User: Which surface of the farnesol dehydrogenase-like protein from Schistocerca does this nanobody cover?

Target: MDRWRGRVAVVTGASAGIGAAVVRALLRHGVTVVGMARRPDRVQELAKDAGGGRLHALKGDVSQEGDVVAAFQWVRQHLGAVHILVNNAGIYSEASLTEATEEDMRRVVEVNLLGLSLCTREAVRLMLDHGVHDGHIVHIGSALAQRLPETSEGALSVATKHGVRCLAEGLRRDLAGRGARTRVTVISPGLVLTDVFHDFKVLTREAVLSRPHLRPEDVADALLYALSTPPHVQVNELVVEAVAQGSQPQTQL

Starting nanobody: QVQLQESGGGLVQAGGSLRLSCAASGSIYRIYTMGWYRQAPGKQRELVAAIDDDGDIDYANSVKGRFTISRDNAANTVYLQMNSLKPEDTAVYYCNVFALLPDGFTEYYWGQGTQVTVSS

This is the structural model for those sequences.
């Protein structure tokens, strides 16, 4: 991690869960972190544990191109470059494809795929414009994207997580073609105990608590490992699950 | 830095109305959230209402249906319309602003408070 001290990271979905744990972990290693979320007040609260790092709380919805462009223009103006991007913003809908509303379908695709793509585009543009050729882009995927769905629930959400793996490989090839050494990692967690399950009807918070599960900090530790590898080593994908979780894989984002 | 100017407090009979206002001035990049907190004697400060720069609003359960928060982004001003006031609403009301400053840091700012007294 030492080579990342004082470098600039953008973390999307930074206000809670995996995003908040990633922000804390990066701050403790002396990284300057831009936490992007719809609730910048929740991001600000993470500053109390900043250690040697610095935190900037930016409000934005990753599905809105104007918000994404404005956030990366802010980074350019105030911090210069970006070195690390963590695409963590994501949502999950439990609805089956035949029961999902168009609104739910659009929202899932707009956050999980469009938002990730917009943030990646702007981060890469900013890296190249500032001569950053050794950055690191991390996508938070899902262990559910390692196999086809076993139930009818959440199929569109799972499909977007398969799409994230596809986009990561396309990005690796694009960066290599540009002569950039910026690395791309997908971190694919299993079931993680977060507040995302509050409104779920099938995979409730109580159901998650009764099953083998990860903490958000376990995912952040996997991210730190990938960032800590030597510059010539690319961790393409890291699948992380709780011990014995694999007997009951339902949904994770 | 940022200065908050509160107005509109005072004494009112139960069932009456008051309108609070708070204007923010100074060096500000973007105001994220404006709102009102209140503190009665011997009690903890509590949220009354907050409104963000997209117009999303949060009310305390005790004031829903009676109080209305609104915001003028051009004037950096927040308003609290307080209708059907009760003696239990008696408190010092504090304006609160959460803002992104030009130096890139976010900060909370508090007004000095305005007294609202509701007589029975």
């Amino acid at each position: 991690m030492d080579r990342w001290r004082g470098r600039v990271a953008v973390v999307t979905g930074a206000s809670a869960g995996i995003g908040a744990a990633v922000v804390r972990a990066l701050l403790r290693h002396g990284v300057t972190v831009v936490g992007m979320a719809r609730r910048p007040d929740r991001v600000q609260e993470l500053a109390k544990d900043a250690g040697g790092g610095r935190l900037h709380a930016l409000k934005g919805d990753v599905s809105q191109e104007g918000d994404v462009v404005a956030a990366f223009q802010w980074v350019r103006q105030h911090l210069g470059a970006v070195h690390i991007l963590v695409n963590n913003a994501g949502i999950y809908s439990e609805a089956s494809l035949t029961e999902a509303t168009e609104e739910d379908m659009r929202r899932v695709v707009e956050v999980n795929l469009l938002g990730l793509s917009l943030c990646t585009r702007e981060a890469v543009r900013l890296m190249l414009d500032h001569g950053v050729h050794d950055g690191h882009i991390v996508h938070i995927g899902s262990a559910l994207a390692q196999r086809l769905p076993e139930t009818s629930e959440g199929a569109l959400s799972v499909a977007t997580k398969h799409g994230v793996r596809c986009l990561a490989e396309g990005l690796r090839r694009d960066l290599a073609g540009r002569g950039a050494r910026t690395r791309v990692t997908v971190i694919s967690p299993g079931l993680v105990l977060t507040d995302v399950f509050h409104d779920f009807k099938v995979l409730t918070r109580e159901a998650v608590l009764s099953r083998p599960h990860l903490r958000p900090e376990d995912v952040a530790d996997a991210l730190l490992y990938a960032l800590s590898t030597p510059p010539h080593v690319q961790v393409n994908e890291l699948v992380v699950e709780a011990v014995a979780q694999g007997s009951q894989p339902q949904t994770q984002l | 830095q940022v200065q908050l100017q509160e107005s509109g407090g005072g004494l009112v009979q139960a069932g009456g109305s008051l309108r609070l206002s708070c204007a923010a001035s100074g060096s500000i990049y973007r105001i994220y959230t404006m709102g009102w907190y209140r503190q009665a004697p011997g009690k903890q400060r509590e949220l009354v209402a907050a409104i963000d720069d997209d117009g999303d609003i949060d009310y305390a359960n005790s004031v829903k249906g009676r109080f209305t928060i609104s915001r003028d982004n051009a004037a950096n001003t927040v308003y609290l319309q307080m209708n059907s006031l009760k003696p239990e609403d008696t408190a010092v009301y504090y304006c609160n602003v959460f803002a992104l400053l030009p130096d890139g840091f976010t900060e909370y700012y508090w007004g000095q408070g305005t007294q609202v007294t509701v007589s029975s």

Expert: It covers helical target residues P40, D41, Q44, W74 and H78, along with the strand bearing H56, A57 and K59. Numbering runs sequentially along each chain, without an antibody scheme. All structures and binding effects here are calculated, and only experiments could confirm them.

User: The first round makes T106→S and Y108→L in the binder's CDR3. T106 hydrogen-bonds to target Q44, and Y108 grazes target D41 and Q44. What happens?

Expert: The pair is predicted to diminish binding sharply. No reliable pose emerges, and the two effects cannot be separated. The start remains the running best.

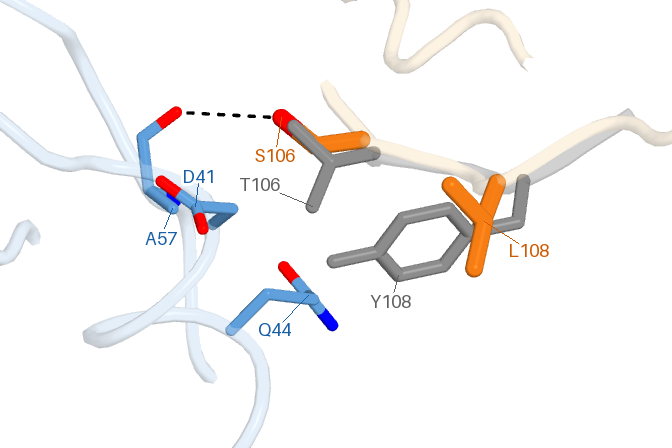
T106→S and Y108→L near target D41, Q44 and A57, with old side chains gray, new ones orange and target residues blue. These views use one predicted model apiece and draw its polar contacts as dashes; the text goes by what most predictions agree on, which may be fewer bonds.

User: What about D52→H in CDR2, where the aspartate forms a salt bridge with target K59?

Expert: It ranks lower and is dropped. The placement becomes uncertain, plausibly because histidine lacks the negative charge that suits the lysine.

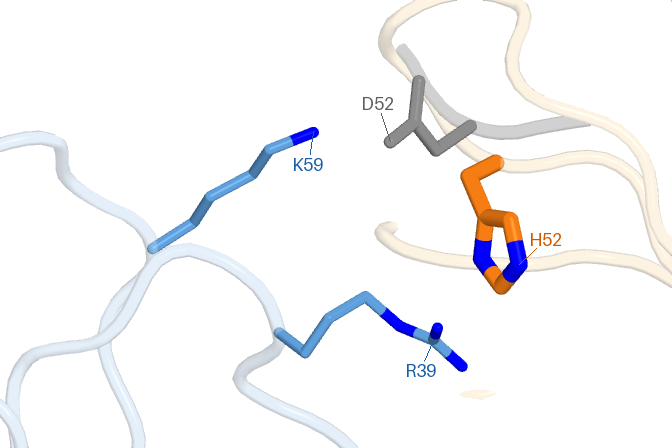
D52→H with target R39 and K59.

User: Binder R30, in CDR1, sits near the like charge of target K59. How does R30→N fare?

Expert: It is a predicted loss, so R30 stays. Asparagine makes no lasting target contact. Removing a repulsion might be expected to help, so the contacts don't explain this result.

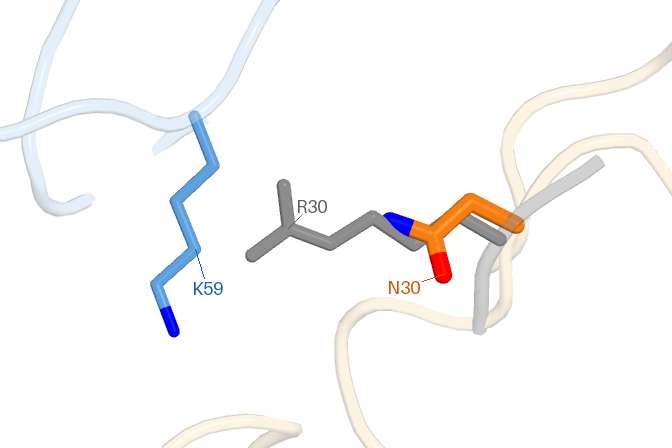
R30→N with target K59.

User: Suppose T106→S and Y108→L, at the positions beside target Q44, come with D58→E, at a CDR2 residue with no stable contact.

Expert: That ranks far lower than the start and is discarded. The pose is again unreliable, so D58→E does not rescue the pair.

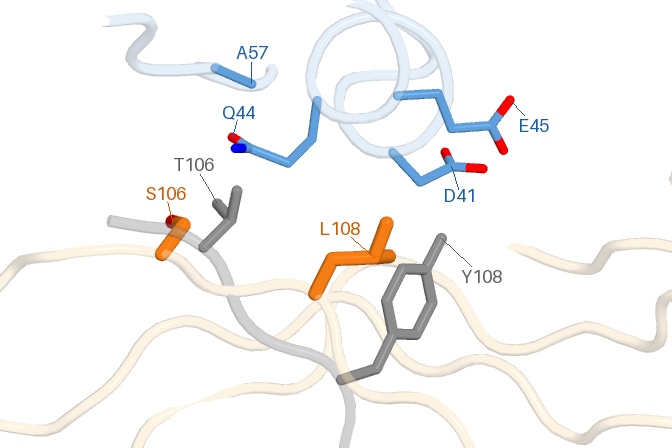
T106→S and Y108→L, from the round with D58→E, near target D41, Q44, E45 and A57.

User: And the same pair with E107→D? Binder E107, between them, has no consistent target contact.

Expert: This combination is predicted to boost binding and becomes the running best. The pose shifts: L108 packs against target D41, Q44 and E45, S106 brushes Q44 and A57, and D107 brushes Q44. Binder T33 now packs and hydrogen-bonds with target D41, and framework Y37 hydrogen-bonds to target E45. Meanwhile, binder Y29 leaves target W74, and binder Y32 loses target P40 and the A57 backbone.

Only E107→D distinguishes this from the first round, so it makes the difference in this background. Its light contact doesn't explain why, though the shorter side chain may let the loop settle differently.

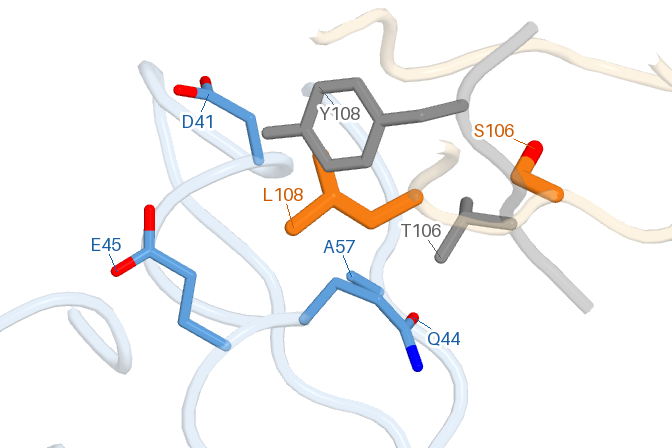
Y108→L and T106→S, from the round with E107→D, near target D41, Q44, E45 and A57.

User: With binder L108 now lying against target D41, Q44 and E45, what does L108→N do?

Expert: It brings a large predicted loss, and leucine is retained. No dependable pose remains. Leucine probably covers the carbon portions of those polar side chains better than asparagine can.

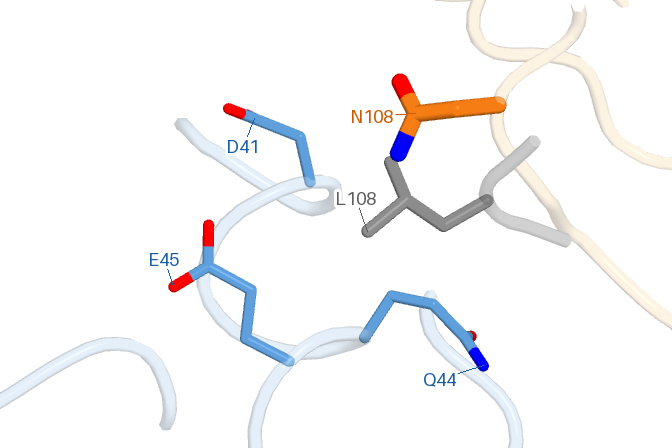
L108→N with target D41, Q44 and E45.

User: Next come T33→W in CDR1 and L108→P. Threonine hydrogen-bonds to target D41, and leucine packs on the same helix.

Expert: Together they rank much lower and are set aside, with no trustworthy placement. Tryptophan could crowd D41 and proline could distort CDR3, but neither is tested alone.

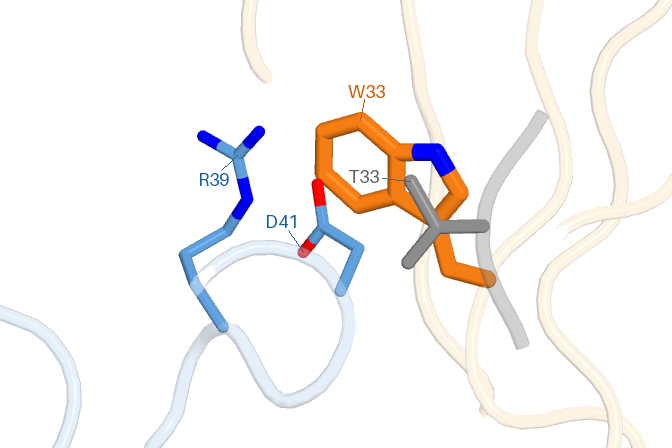
T33→W, from the round with L108→P, near target R39 and D41.

User: Binder D107 only skims target Q44. What comes of D107→Y?

Expert: The mutation is predicted to diminish binding greatly, so aspartate stays. The pose becomes uncertain. Alongside the glutamate result, this suggests that the position prefers a short side chain, perhaps for loop shape.

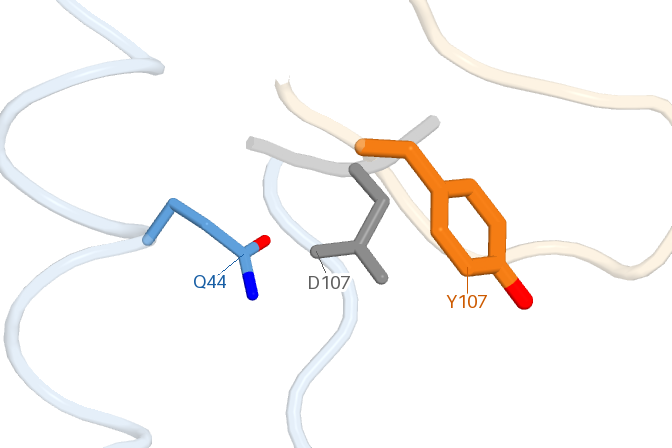
D107→Y with target Q44.

User: How about Y29→Q in CDR1? That tyrosine has no persistent target contact in the running best.

Expert: It ranks higher and is carried forward. Glutamine makes no persistent contact either, so the interface offers no explanation.

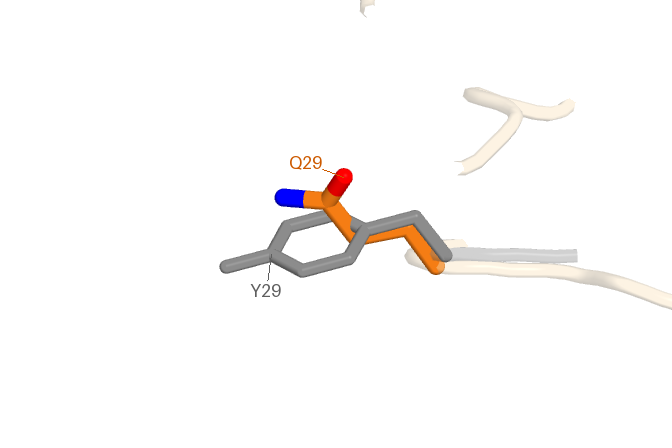
Y29→Q, with no target residue near enough to draw.

User: Binder D58 now forms a salt bridge with target R39, while F98 in CDR3 packs against target P40, D41, Q44 and A57. What follows from D58→N with F98→Y?

Expert: A steep predicted loss follows, and neither is kept. No convincing pose is found. The missing charge, a hydroxyl pushed into a snug site, or both could be responsible.

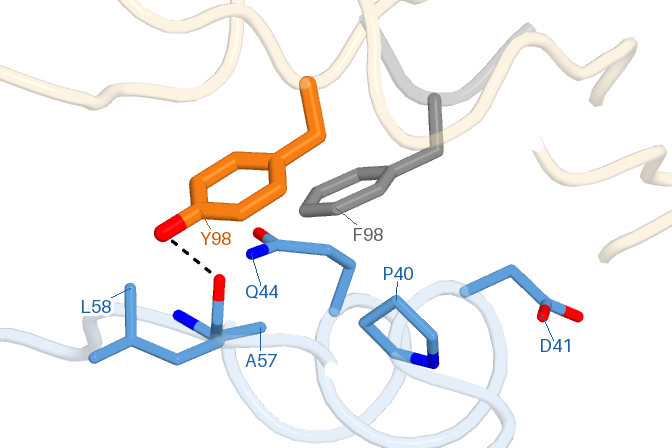
F98→Y, from the round with D58→N, near target P40, D41, Q44, A57 and L58.

User: What if that R39 partner changes by D58→E instead, along with L100→M at a CDR3 position with no regular target contact?

Expert: The result is a predicted gain and the new running best. E58 forms salt bridges with target R39 and R42, while M100 still has no regular contact. Glutamate's extra reach is a plausible reason, although methionine's share is not isolated.

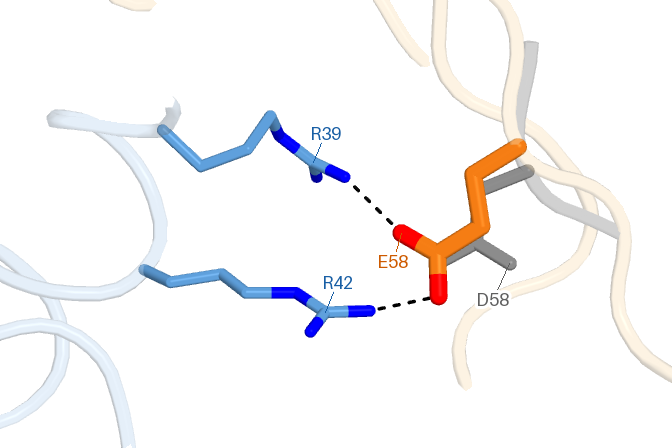
D58→E, from the round with L100→M, near target R39 and R42.

User: Now consider D53→Y, F105→Y and L108→P. Binder D53 pairs with target K59, F105 rests on target H56, W74 and H78, and L108 lies on the helix carrying target Q44.

Expert: This set ranks far lower and is left behind, without a reliable pose. It removes a charge, adds a hydroxyl at an aromatic patch and constrains the backbone, so the cause is unresolved.

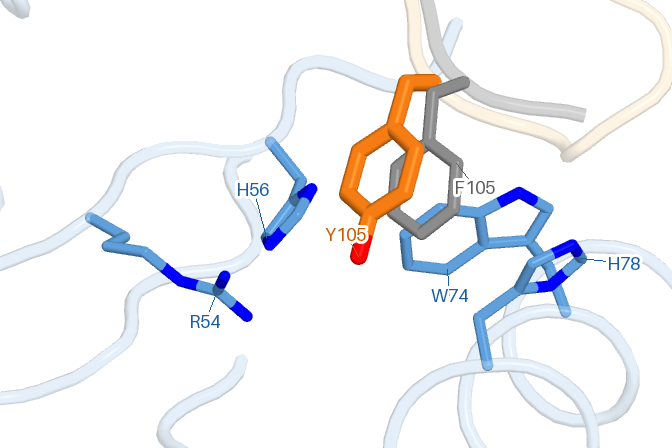
F105→Y, from the round with D53→Y and L108→P, near target R54, H56, W74 and H78.

User: What does T33→G do alone, given threonine's packing and hydrogen bond with target D41?

Expert: It is predicted to diminish binding severely, so T33 remains. Glycine holds no contact, and binder D52 also loses its salt bridge to target K59. Threonine therefore seems to steady the interface beyond its own site.

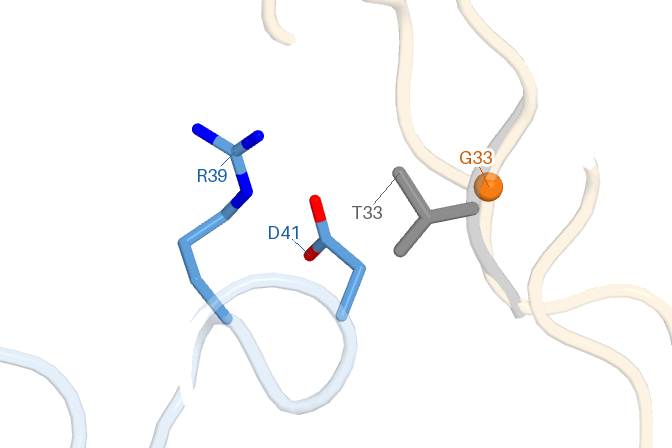
T33→G with target R39 and D41.

User: Its neighbor Y32 packs against target K59. How does Y32→S compare?

Expert: It ranks about level, and the running best keeps tyrosine. Serine only grazes target P40 and K59, suggesting that the ring adds little in this pose.

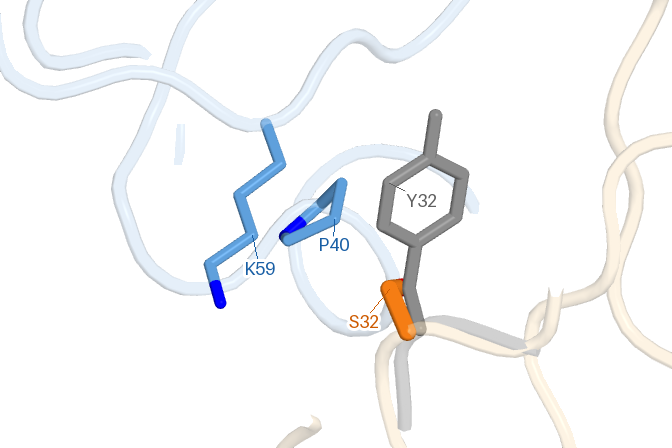
Y32→S with target P40 and K59.

User: And D103→T in CDR3, where the aspartate has a backbone hydrogen bond with target H78?

Expert: Predicted binding is essentially unchanged, and the mutation is not adopted. The bond persists with threonine, probably because it relies on the main chain.

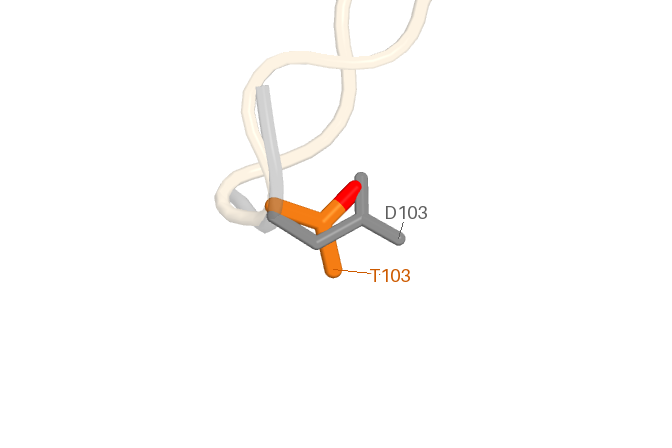
D103→T, with no target residue drawn.

User: What about D53→S with F105→L? These alter the salt bridge to target K59 and the ring lying on target H56, W74 and H78.

Expert: They give a predicted loss and are not kept. S53 and L105 touch those same partners only lightly. Both the lost charge and the smaller packing surface may contribute.

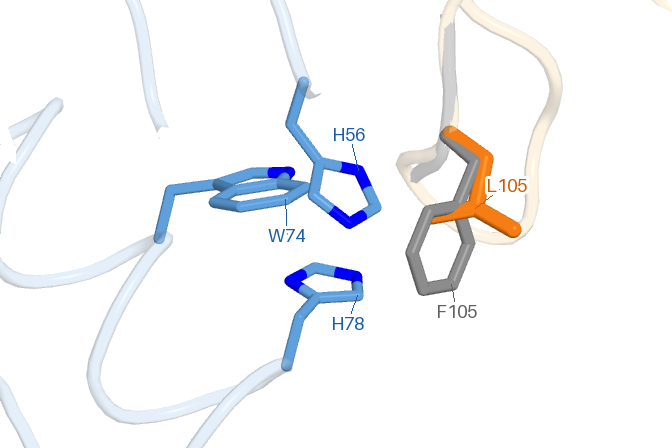
F105→L, from the round with D53→S, near target H56, W74 and H78.

User: Which design is best overall?

Expert: It is the one carrying Y29→Q, D58→E, L100→M, T106→S, E107→D and Y108→L. It ranks far higher than the start, with a confidently predicted interface.

Final nanobody: QVQLQESGGGLVQAGGSLRLSCAASGSIQRIYTMGWYRQAPGKQRELVAAIDDDGDIEYANSVKGRFTISRDNAANTVYLQMNSLKPEDTAVYYCNVFAMLPDGFSDLYWGQGTQVTVSS

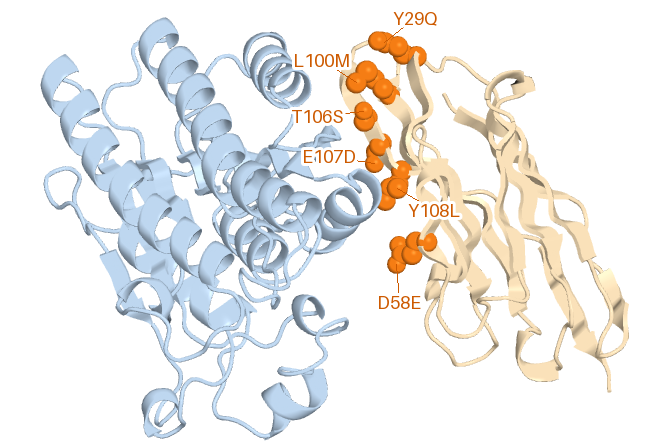
The final complex, with the target pale blue, the binder pale orange and side chains that differ from the start as orange spheres.

User: What does this target want from a binder?

Expert: The predictions favor an acidic CDR2 facing the target's basic residues. Binder D52, D53 and D54 pair with target K59, binder D56 with target R38, and binder E58 with target R39 and R42.

Along the target helix, they favor a small hydrogen-bonding side chain at binder position 33, with threonine meeting target D41, and hydrophobic packing from binder F98 and L108. Binder Y37 adds a hydrogen bond to target E45. The leucine is favored in company with S106 and the short D107.

At target H56, W74 and H78, the modelled fit uses binder F105's ring, supported by backbone hydrogen bonds from binder positions 103 and 104. Binder positions 32 and 103 each tolerate the smaller or neutral replacement tried.

The clearest things to avoid in the binder are histidine at 52, glycine at 33, tyrosine at 107 and asparagine at 30 or 108. Removing the charge at 53 or 58, replacing F98 or F105, and placing tryptophan at 33 or proline at 108 also look unfavorable, though that evidence comes only from combined mutations.